The target is UPF0339 protein PM0519 from Pasteurella multocida. Its site for this antibody Fv consists mainly of two loops, flanked by a helix and several strand residues.

Target sequence: MALGWYELKLAKDGQFMFNLKAANSQVILTSELYRSRSAAENGIASVQKNGLDEKNFEVRVAKNDKPYFVLKAKNHQEIGRSQYYSSSVSAKKGIVSVTKNAASTVIKDLTNEA

Starting Fv: VH: EVQLVQSGAEVKKPGESLKISCKGSGYTFTTYKIGWVRQMPGKGLEWMGDINPKTSKAYYSEKFKVQVTISADKSISTAYLQWSSLKASDTAMYYCARLDYREGNYYDYWGQGTLVTVSS VL: DIVMTQTPLSLSVTPGQPASISCRSSQSLLTEDGRTFLHWYLQKPGQSPQLLIYEASKRFEGVPDRFSGSGSGTDFTLKISRVEAEDVGVYYCMQTVESPFTFGQGTKVEIK

In silico complex, binder last:
């Protein structure tokens, strides 16, 4: 129903990152670290495009045996990754959540709050 | 300073195995991918594949997918390209390069190259 | 696969004169966010490739300002405003929009 939003943030080391949140404020996708704001903003645009299609996601299993997923671009680069889930079924439901929220144009800039 | 240092030239026979290396220094190794590029004698550049050292996930050009294995050991900041059974057609120069995939998706620094010669 | 076609394949230039190299892709290299993942490399004789231009027009650190890149979509140009002896080598364009990444055939630049 309601779309989530993106949060653009500074990491501890001064690099940029973003989160995509669902309407319930759950973080459903976390970006890589970027050295510039513009690169992070381009990453958001990439999620808005690529995150609409389940074919662009890959479910993986971490060393702790928990599933998670990554979102990829056509050049196989990882744009973002999920939290760890308790099962592959839950991870796949998380993918569906990203496909429903990725189109959001709401970006909250949290980098100025330092 | 950013450097990629490759292992030395190799002279091998068909059917032998080989693993060549690419050691990165001067930067945080796990924040960039390492790609491998082949240059056959007198020819242009061919992208073979790359690896994310943080995740160990490798991607291959279909041409090379079954011919080589790309791997990395992040504890020693090193990427590898290996063959289980070399052919004479594998004679080429092999370069590793660092991929800035987050900031513009380009290879910014390259290793010096490893010449592999395979002859009977 | 995206095919990258360079012209000319060979170029002989009088020192101090300009040079221009074209690169054409079989598909648009523009991403949805407005970036163009087309890059230019120089391989000097006996050396590794080195990055000159990234994202069609951005000069890599340490690259002299006599090198410039332009173009969009499928048609791109590398220009050298005044060719110097150290600019001799093979120039490659490369796309990184889509796997597999692909290079042009190369353009050999020589001083006459």
């Amino acid at each position: 129903m309601a779309l989530g939003w993106y949060e653009l943030k500074l990491a501890k080391d001064g690099q940029f990152m973003f989160n995509l949140k669902a309407a319930n404020s759950q973080v459903i996708l976390t970006s890589e670290l970027y050295r510039s704001r513009s690169a992070a903003e381009n990453g958001i645009a990439s999620v808005q495009k690529n995150g609409l299609d389940e074919k662009n996601f890959e479910v993986r299993v971490a060393k702790n045996d928990k599933p998670y997923f990554v979102l990829k671009a056509k050049n196989h680069q990882e744009i973002g990754r999920s939290q760890y889930y308790s099962s592959s079924v839950s991870a796949k439901k998380g993918i569906v959540s990203v496909t429903k929220n990725a189109a959001s144009t709401v970006i909250k800039d949290l980098t100025n709050e330092a | 300073e950013v450097q990629l240092v490759q292992s030395g030239a190799e002279v091998k026979k068909p059917g032998e195995s080989l693993k060549i290396s690419c050691k990165g220094s001067g930067y945080t190794f796990t924040t960039y991918k390492i790609g491998w590029v082949r240059q056959m004698p007198g020819k242009g550049l061919e992208w073979m594949g790359d690896i994310n050292p943080k995740t160990s996930k490798a991607y291959y050009s279909e041409k090379f997918k079954v011919q080589v294995t790309i791997s990395a050991d992040k504890s020693i900041s090193t990427a590898y390209l290996q063959w289980s059974s070399l052919k004479a057609s594998d004679t080429a120069m092999y370069y590793c390069a660092r991929l800035d995939y987050r900031e513009g998706n380009y290879y910014d620094y390259w290793g010096q190259g490893t010449l592999v010669t395979v002859s009977s | 696969d995206i095919v990258m076609t360079q012209t000319p394949l060979s170029l002989s230039v009088t020192p101090g004169q300009p040079a221009s190299i074209s690169c054409r892709s079989s598909q648009s290299l523009l991403t949805e966010d407005g970036r163009t993942f087309l890059h230019w490399y120089l391989q000097k004789p006996g050396q590794s490739p080195q990055l000159l231009i990234y994202e069609a027009s951005k000069r890599f650190e340490g690259v002299p300002d006599r090198f410039s890149g332009s173009g969009s979509g499928t048609d791109f140009t590398l220009k050298i405003s005044r060719v110097e002896a150290e600019d001799v080598g093979v120039y490659y364009c490369m796309q990184t929009v889509e796997s597999p990444f692909t290079f042009g055939q190369g353009t050999k630049v020589e001083i006459k």

All structures and binding outcomes here were computed, not measured. Numbering is sequential along each chain, with no antibody scheme, and residues not marked heavy or light belong to the target.

In the starting model, CDR-H3 lay against the loop from E32 to S36 and reached Q77 in the other loop, K74 to E78. CDR-L3 and CDR-H2 also met that second loop, while CDR-L1 rested on the helix. Each step was made on the best design so far, the parent.

## Step 1: CDR-H1, H2 and L1

Heavy K33M, heavy T55V and light F37Y left predicted binding about the same. Heavy K33 had hydrogen-bonded to Q77, whereas the methionine packed against H76. The new light-chain tyrosine supplied its own hydrogen bond to Q77, perhaps compensating, and the valine only grazed the target. The changes were not kept.

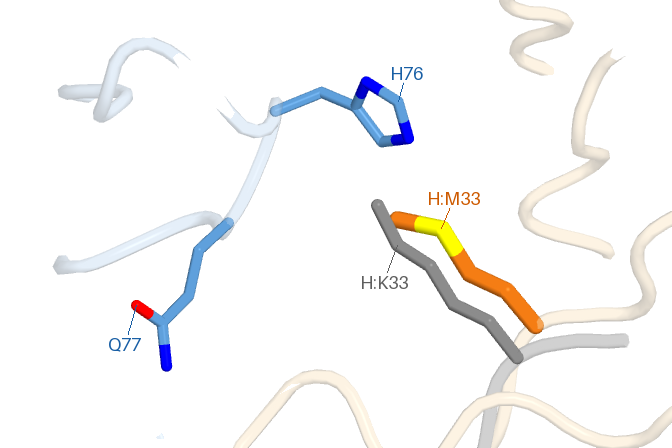
Heavy K33M beside H76 and Q77, with the old side chain gray, the new one orange and target residues blue. Throughout, dashed lines are the polar contacts of just the one model drawn; the text counts only contacts that most of the models share.

## Step 2: CDR-L1

Light T31S and light E32D gave a slight predicted gain. Light position 31 made no lasting contact either way. The shorter acid at light 32 still lay against K49 and added packing and a hydrogen bond with N50. That fit to the helix may have outweighed the hydrogen bonds to Q77 lost by heavy K33 and heavy N105. Both changes were carried forward.

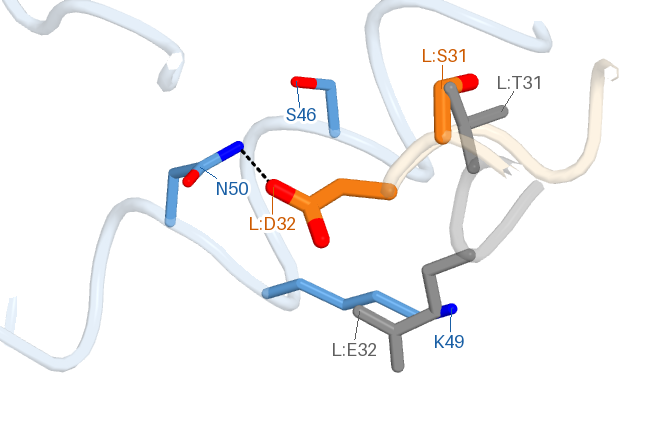
Light E32D and light T31S, with S46, K49 and N50.

## Step 3: CDR-H3

With heavy N105Y, the Fv was predicted to bind more tightly. The asparagine had only brushed N75; the tyrosine packed against N75 and Q77 and hydrogen-bonded to the Q77 backbone. A larger ring with a polar tip probably suited a loop the small amide could hardly reach. This design became the parent.

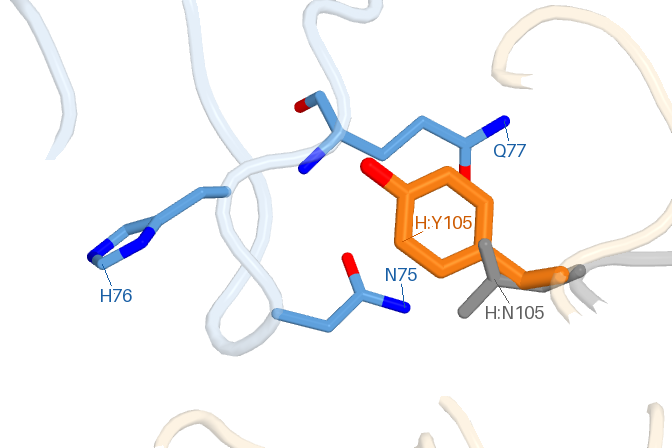
Heavy N105Y, with N75, H76 and Q77.

## Step 4: CDR-L3

Light V97F produced a large predicted loss. The valine had skimmed K74 and N75, and the phenylalanine packed against K74, but light D32 lost N50 and light D33 lost its packing against N42. The added bulk may have shifted CDR-L1 on the helix. The parent stayed.

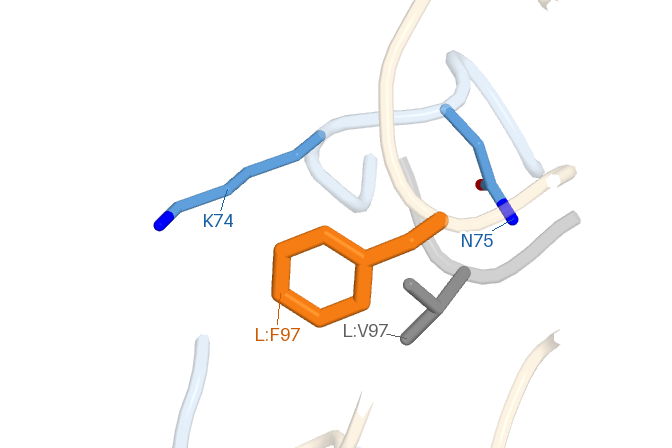
Light V97F, with K74 and N75.

## Step 5: CDR-H1 and H3

Predicted affinity hardly moved with heavy K33M and heavy Y101R. The arginine kept the tyrosine's main-chain hydrogen bond to Q77 and added a salt bridge to target E32. The methionine lost the lysine's faint touch on H76, and light D32 stopped packing against N50. Neither change was retained.

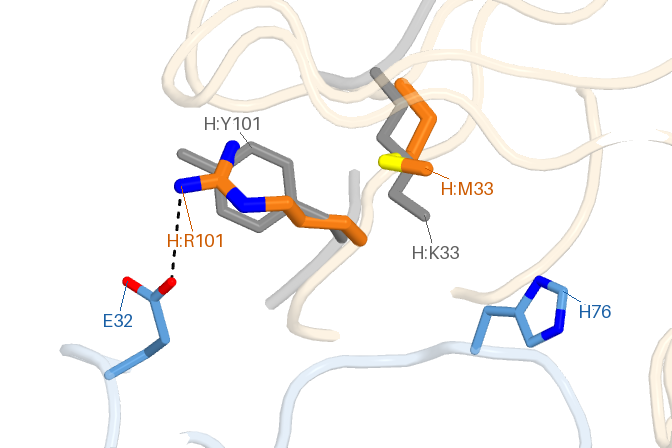
Heavy Y101R and heavy K33M, with target E32 and H76.

## Step 6: CDR-H2 and H3

Heavy T55V with heavy G104V was probably a poorer predicted binder. Heavy V55 came just within reach of R60 and E78, while heavy position 104 had no stable contact before or after. Replacing glycine may have restricted the loop, but the contacts offered no clear explanation. The pair was dropped.

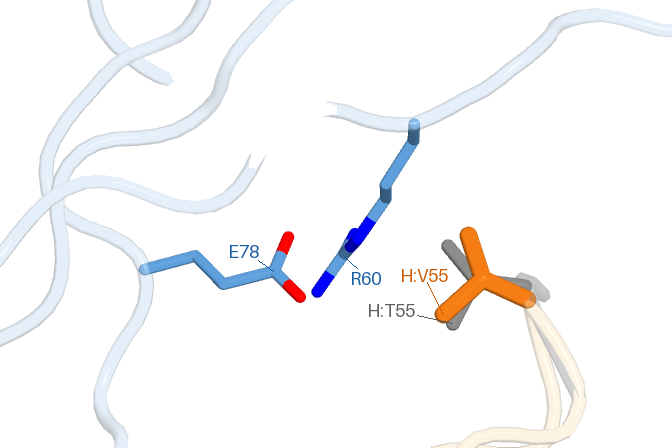
Heavy T55V, with R60 and E78.

## Step 7: CDR-H3 and L1

Heavy Y101R and light F37Y made no appreciable difference to predicted binding. The arginine again paired with target E32, and light D32 again lost its packing against N50. The light-chain tyrosine added only a glancing contact with Q77, without the hydrogen bond of step 1. The parent was unchanged.

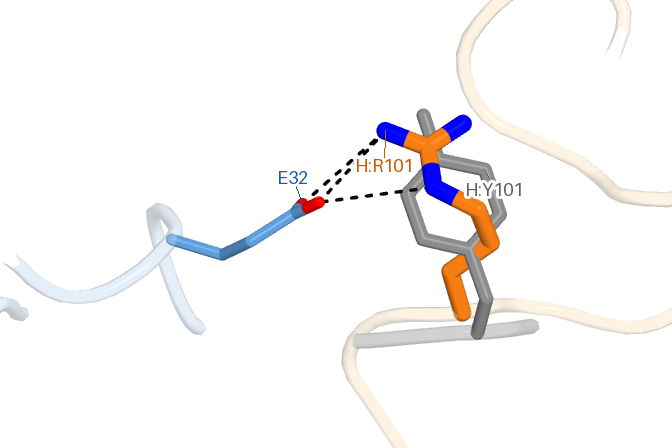
Heavy Y101R, with target E32.

## Step 8: The three heavy CDRs

Combining heavy K33M, heavy T55V and heavy Y101R left predicted affinity level with the parent's. The salt bridge to target E32 formed, but heavy position 101 lost its main-chain bond to Q77. The methionine found no lasting partner and the valine merely brushed R60. The set was not carried forward.

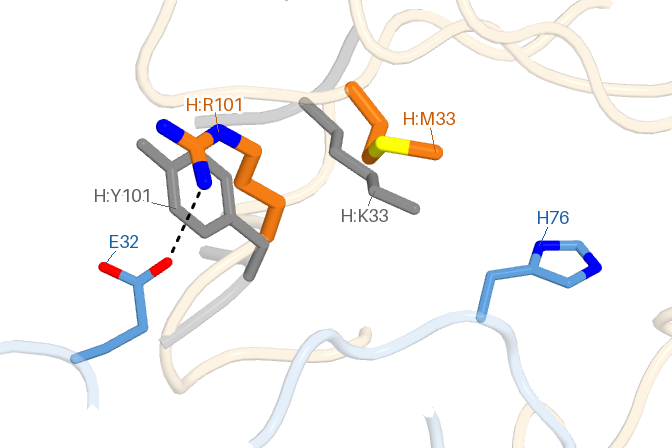
Heavy Y101R and heavy K33M, shown with target E32 and H76.

## Step 9: CDR-H1

Predicted binding was weaker with heavy Y32Q. Tyrosine and glutamine alike made only marginal contact with R35, so the direct contacts explained little. Heavy Y105 lost its bond to the Q77 backbone, suggesting that the ring at heavy 32 may help position CDR-H3. The tyrosine stayed.

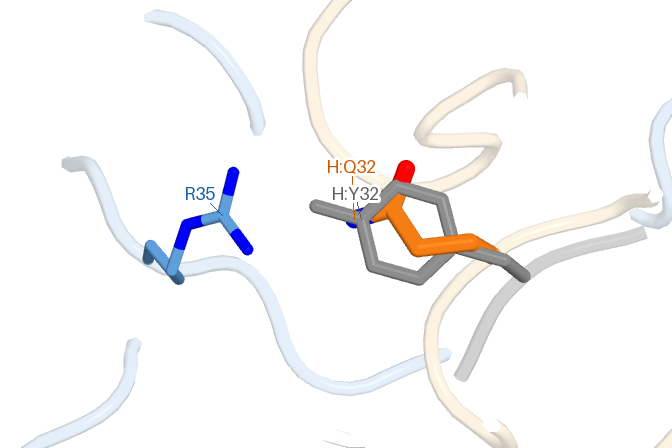
Heavy Y32Q, with R35.

## Step 10: The three heavy CDRs

Heavy T31D, heavy T55V and heavy Y101R slightly increased predicted affinity. The arginine bridged to target E32 while keeping the main-chain bond to Q77, and the valine grazed R60 and E78. The aspartate, like the threonine before it, made no persistent contact. Longer-range attraction to R35 is conceivable, but the contacts did not show why this combination edged ahead of similar ones. All three changes entered the parent.

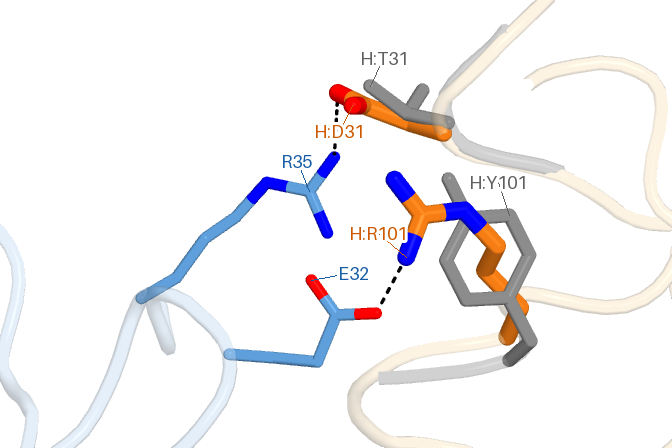
Heavy Y101R and heavy T31D, with target E32 and R35.

## Step 11: CDR-H2 and L1

With heavy K57R, heavy Y59L and light D33N, the Fv was predicted to bind far more weakly. Heavy R57 kept the salt bridge to E58 but pressed its positive charge against R60. The leucine still packed against H76 but could not replace the tyrosine's hydrogen bonds to E58 and K72. Light N33 stayed against N42. Repulsion and lost bonds are both plausible causes, and none of the changes was kept.

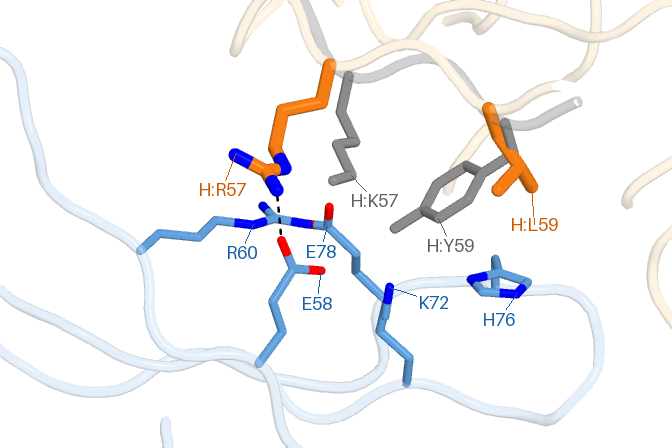
Heavy Y59L and heavy K57R, with E58, R60, K72, H76 and E78.

## Step 12: CDR-H3

The reversion heavy R101Y decreased predicted affinity. The main-chain bond from this position to Q77 survived, but its salt bridge to target E32 vanished, and heavy R102 lost contacts with target E32, L33 and Q77. Heavy K54 paired with that glutamate instead, apparently without making up the difference. This single change showed the arginine's predicted value in this parent, and it stayed.

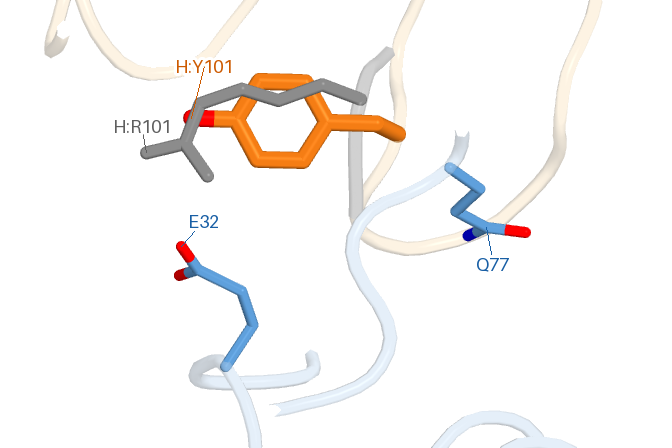
Heavy R101Y, with target E32 and Q77.

## Step 13: CDR-H1, H3 and L3

Heavy Y32D, heavy R102Y and light T96S made a much poorer predicted binder. Heavy R102 had hydrogen-bonded to Q15, the L33 backbone and, through its own backbone, Q77. The tyrosine packed along L33 to R35 but made none of those bonds. Heavy D32 remained marginal to R35, and light S96 preserved the main-chain bond to N75. Losing the arginine's network probably mattered, though step 9 suggests that removing heavy Y32 could also have contributed. The parent stood.

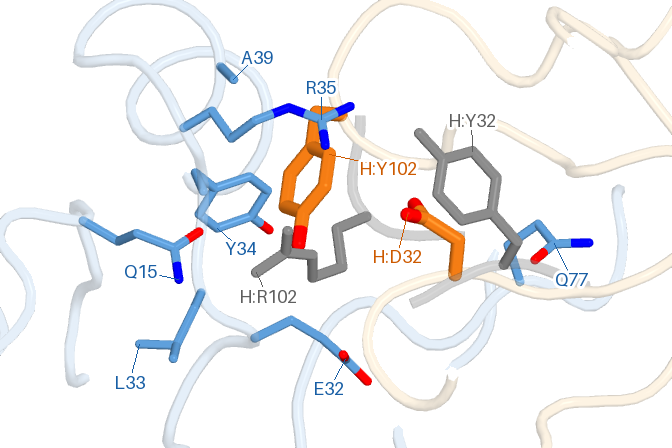
Heavy R102Y and heavy Y32D, with target Q15, E32 to R35, A39 and Q77.

## Step 14: CDR-H3

Heavy R101T and heavy G104H led to a predicted loss. The short, neutral threonine kept the main-chain bond to Q77 but could not form the salt bridge to target E32, and heavy R102 lost contacts much as in step 12. The histidine added only a faint touch on R35. Both changes were discarded.

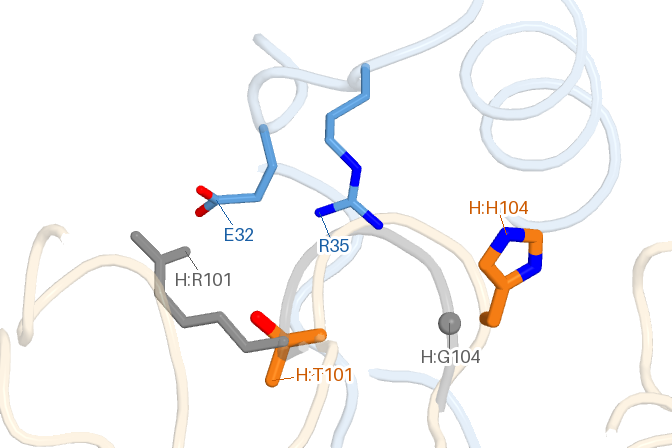
Heavy R101T and heavy G104H, with target E32 and R35.

## Step 15: CDR-H3, L1 and L3

Predicted binding weakened with heavy Y105W, light F37Y and light S99A. The tryptophan added packing against H76 and still bonded to the N75 backbone, but lacked the tyrosine's bond to the Q77 backbone. Heavy R101 and heavy R102 also lost their bonds to Q77, so the larger ring may have displaced the loop. The alanine gave up packing against N75, and light Y37 only skimmed N75 and Q77. These changes were not kept.

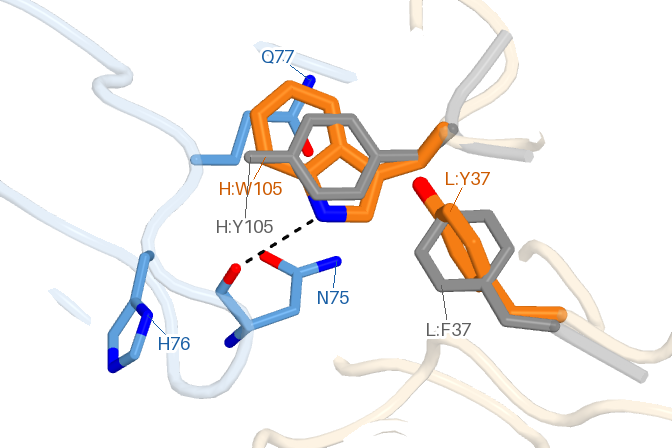
Heavy Y105W and light F37Y, with N75, H76 and Q77.

## The resulting design

The best design came from step 10, carrying heavy T31D, T55V, Y101R and N105Y with light T31S and E32D. It was predicted to bind far more tightly than the starting Fv, with moderate confidence in the modelled interface.

Final Fv: VH: EVQLVQSGAEVKKPGESLKISCKGSGYTFTDYKIGWVRQMPGKGLEWMGDINPKVSKAYYSEKFKVQVTISADKSISTAYLQWSSLKASDTAMYYCARLDRREGYYYDYWGQGTLVTVSS VL: DIVMTQTPLSLSVTPGQPASISCRSSQSLLSDDGRTFLHWYLQKPGQSPQLLIYEASKRFEGVPDRFSGSGSGTDFTLKISRVEAEDVGVYYCMQTVESPFTFGQGTKVEIK

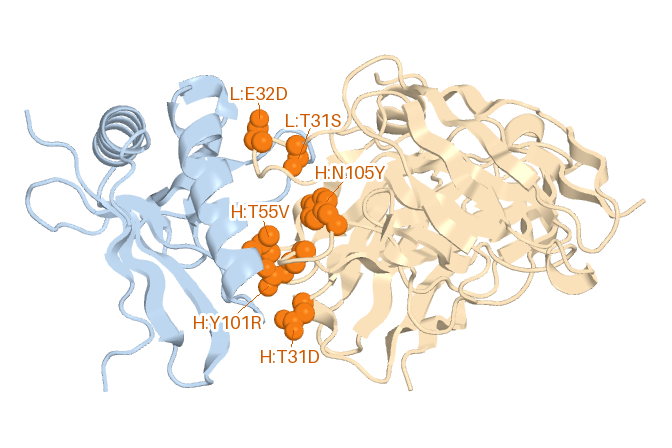
The whole final complex, with the target pale blue, the binder pale orange and side chains that differ from the start as orange spheres.

## What this target wants

The predictions favor a CDR-H3 that engages both target loops. That means arginine at heavy 101 to pair with target E32, arginine at heavy 102 for its hydrogen bonds, and tyrosine at heavy 105 against N75 and Q77. Acidic heavy D100 and heavy E103 meet R35, though neither was varied.

Around this core, the models favor heavy K57 opposite E58, a hydrogen-bonding tyrosine at heavy 59, and a short acid at light 32 near K49 and N50, although these preferences come from combined changes. CDR-L3 holds K74 and N75 partly through its backbone, and valine is preferred to a bulky ring at light 97.

The predictions argue against replacing heavy Y32, despite its slight contact, and more tentatively against replacing heavy G104 or crowding R60 with positive charge. Trading hydrogen bonds for larger aromatic contacts repeatedly accompanied weaker predicted binding at this polar site.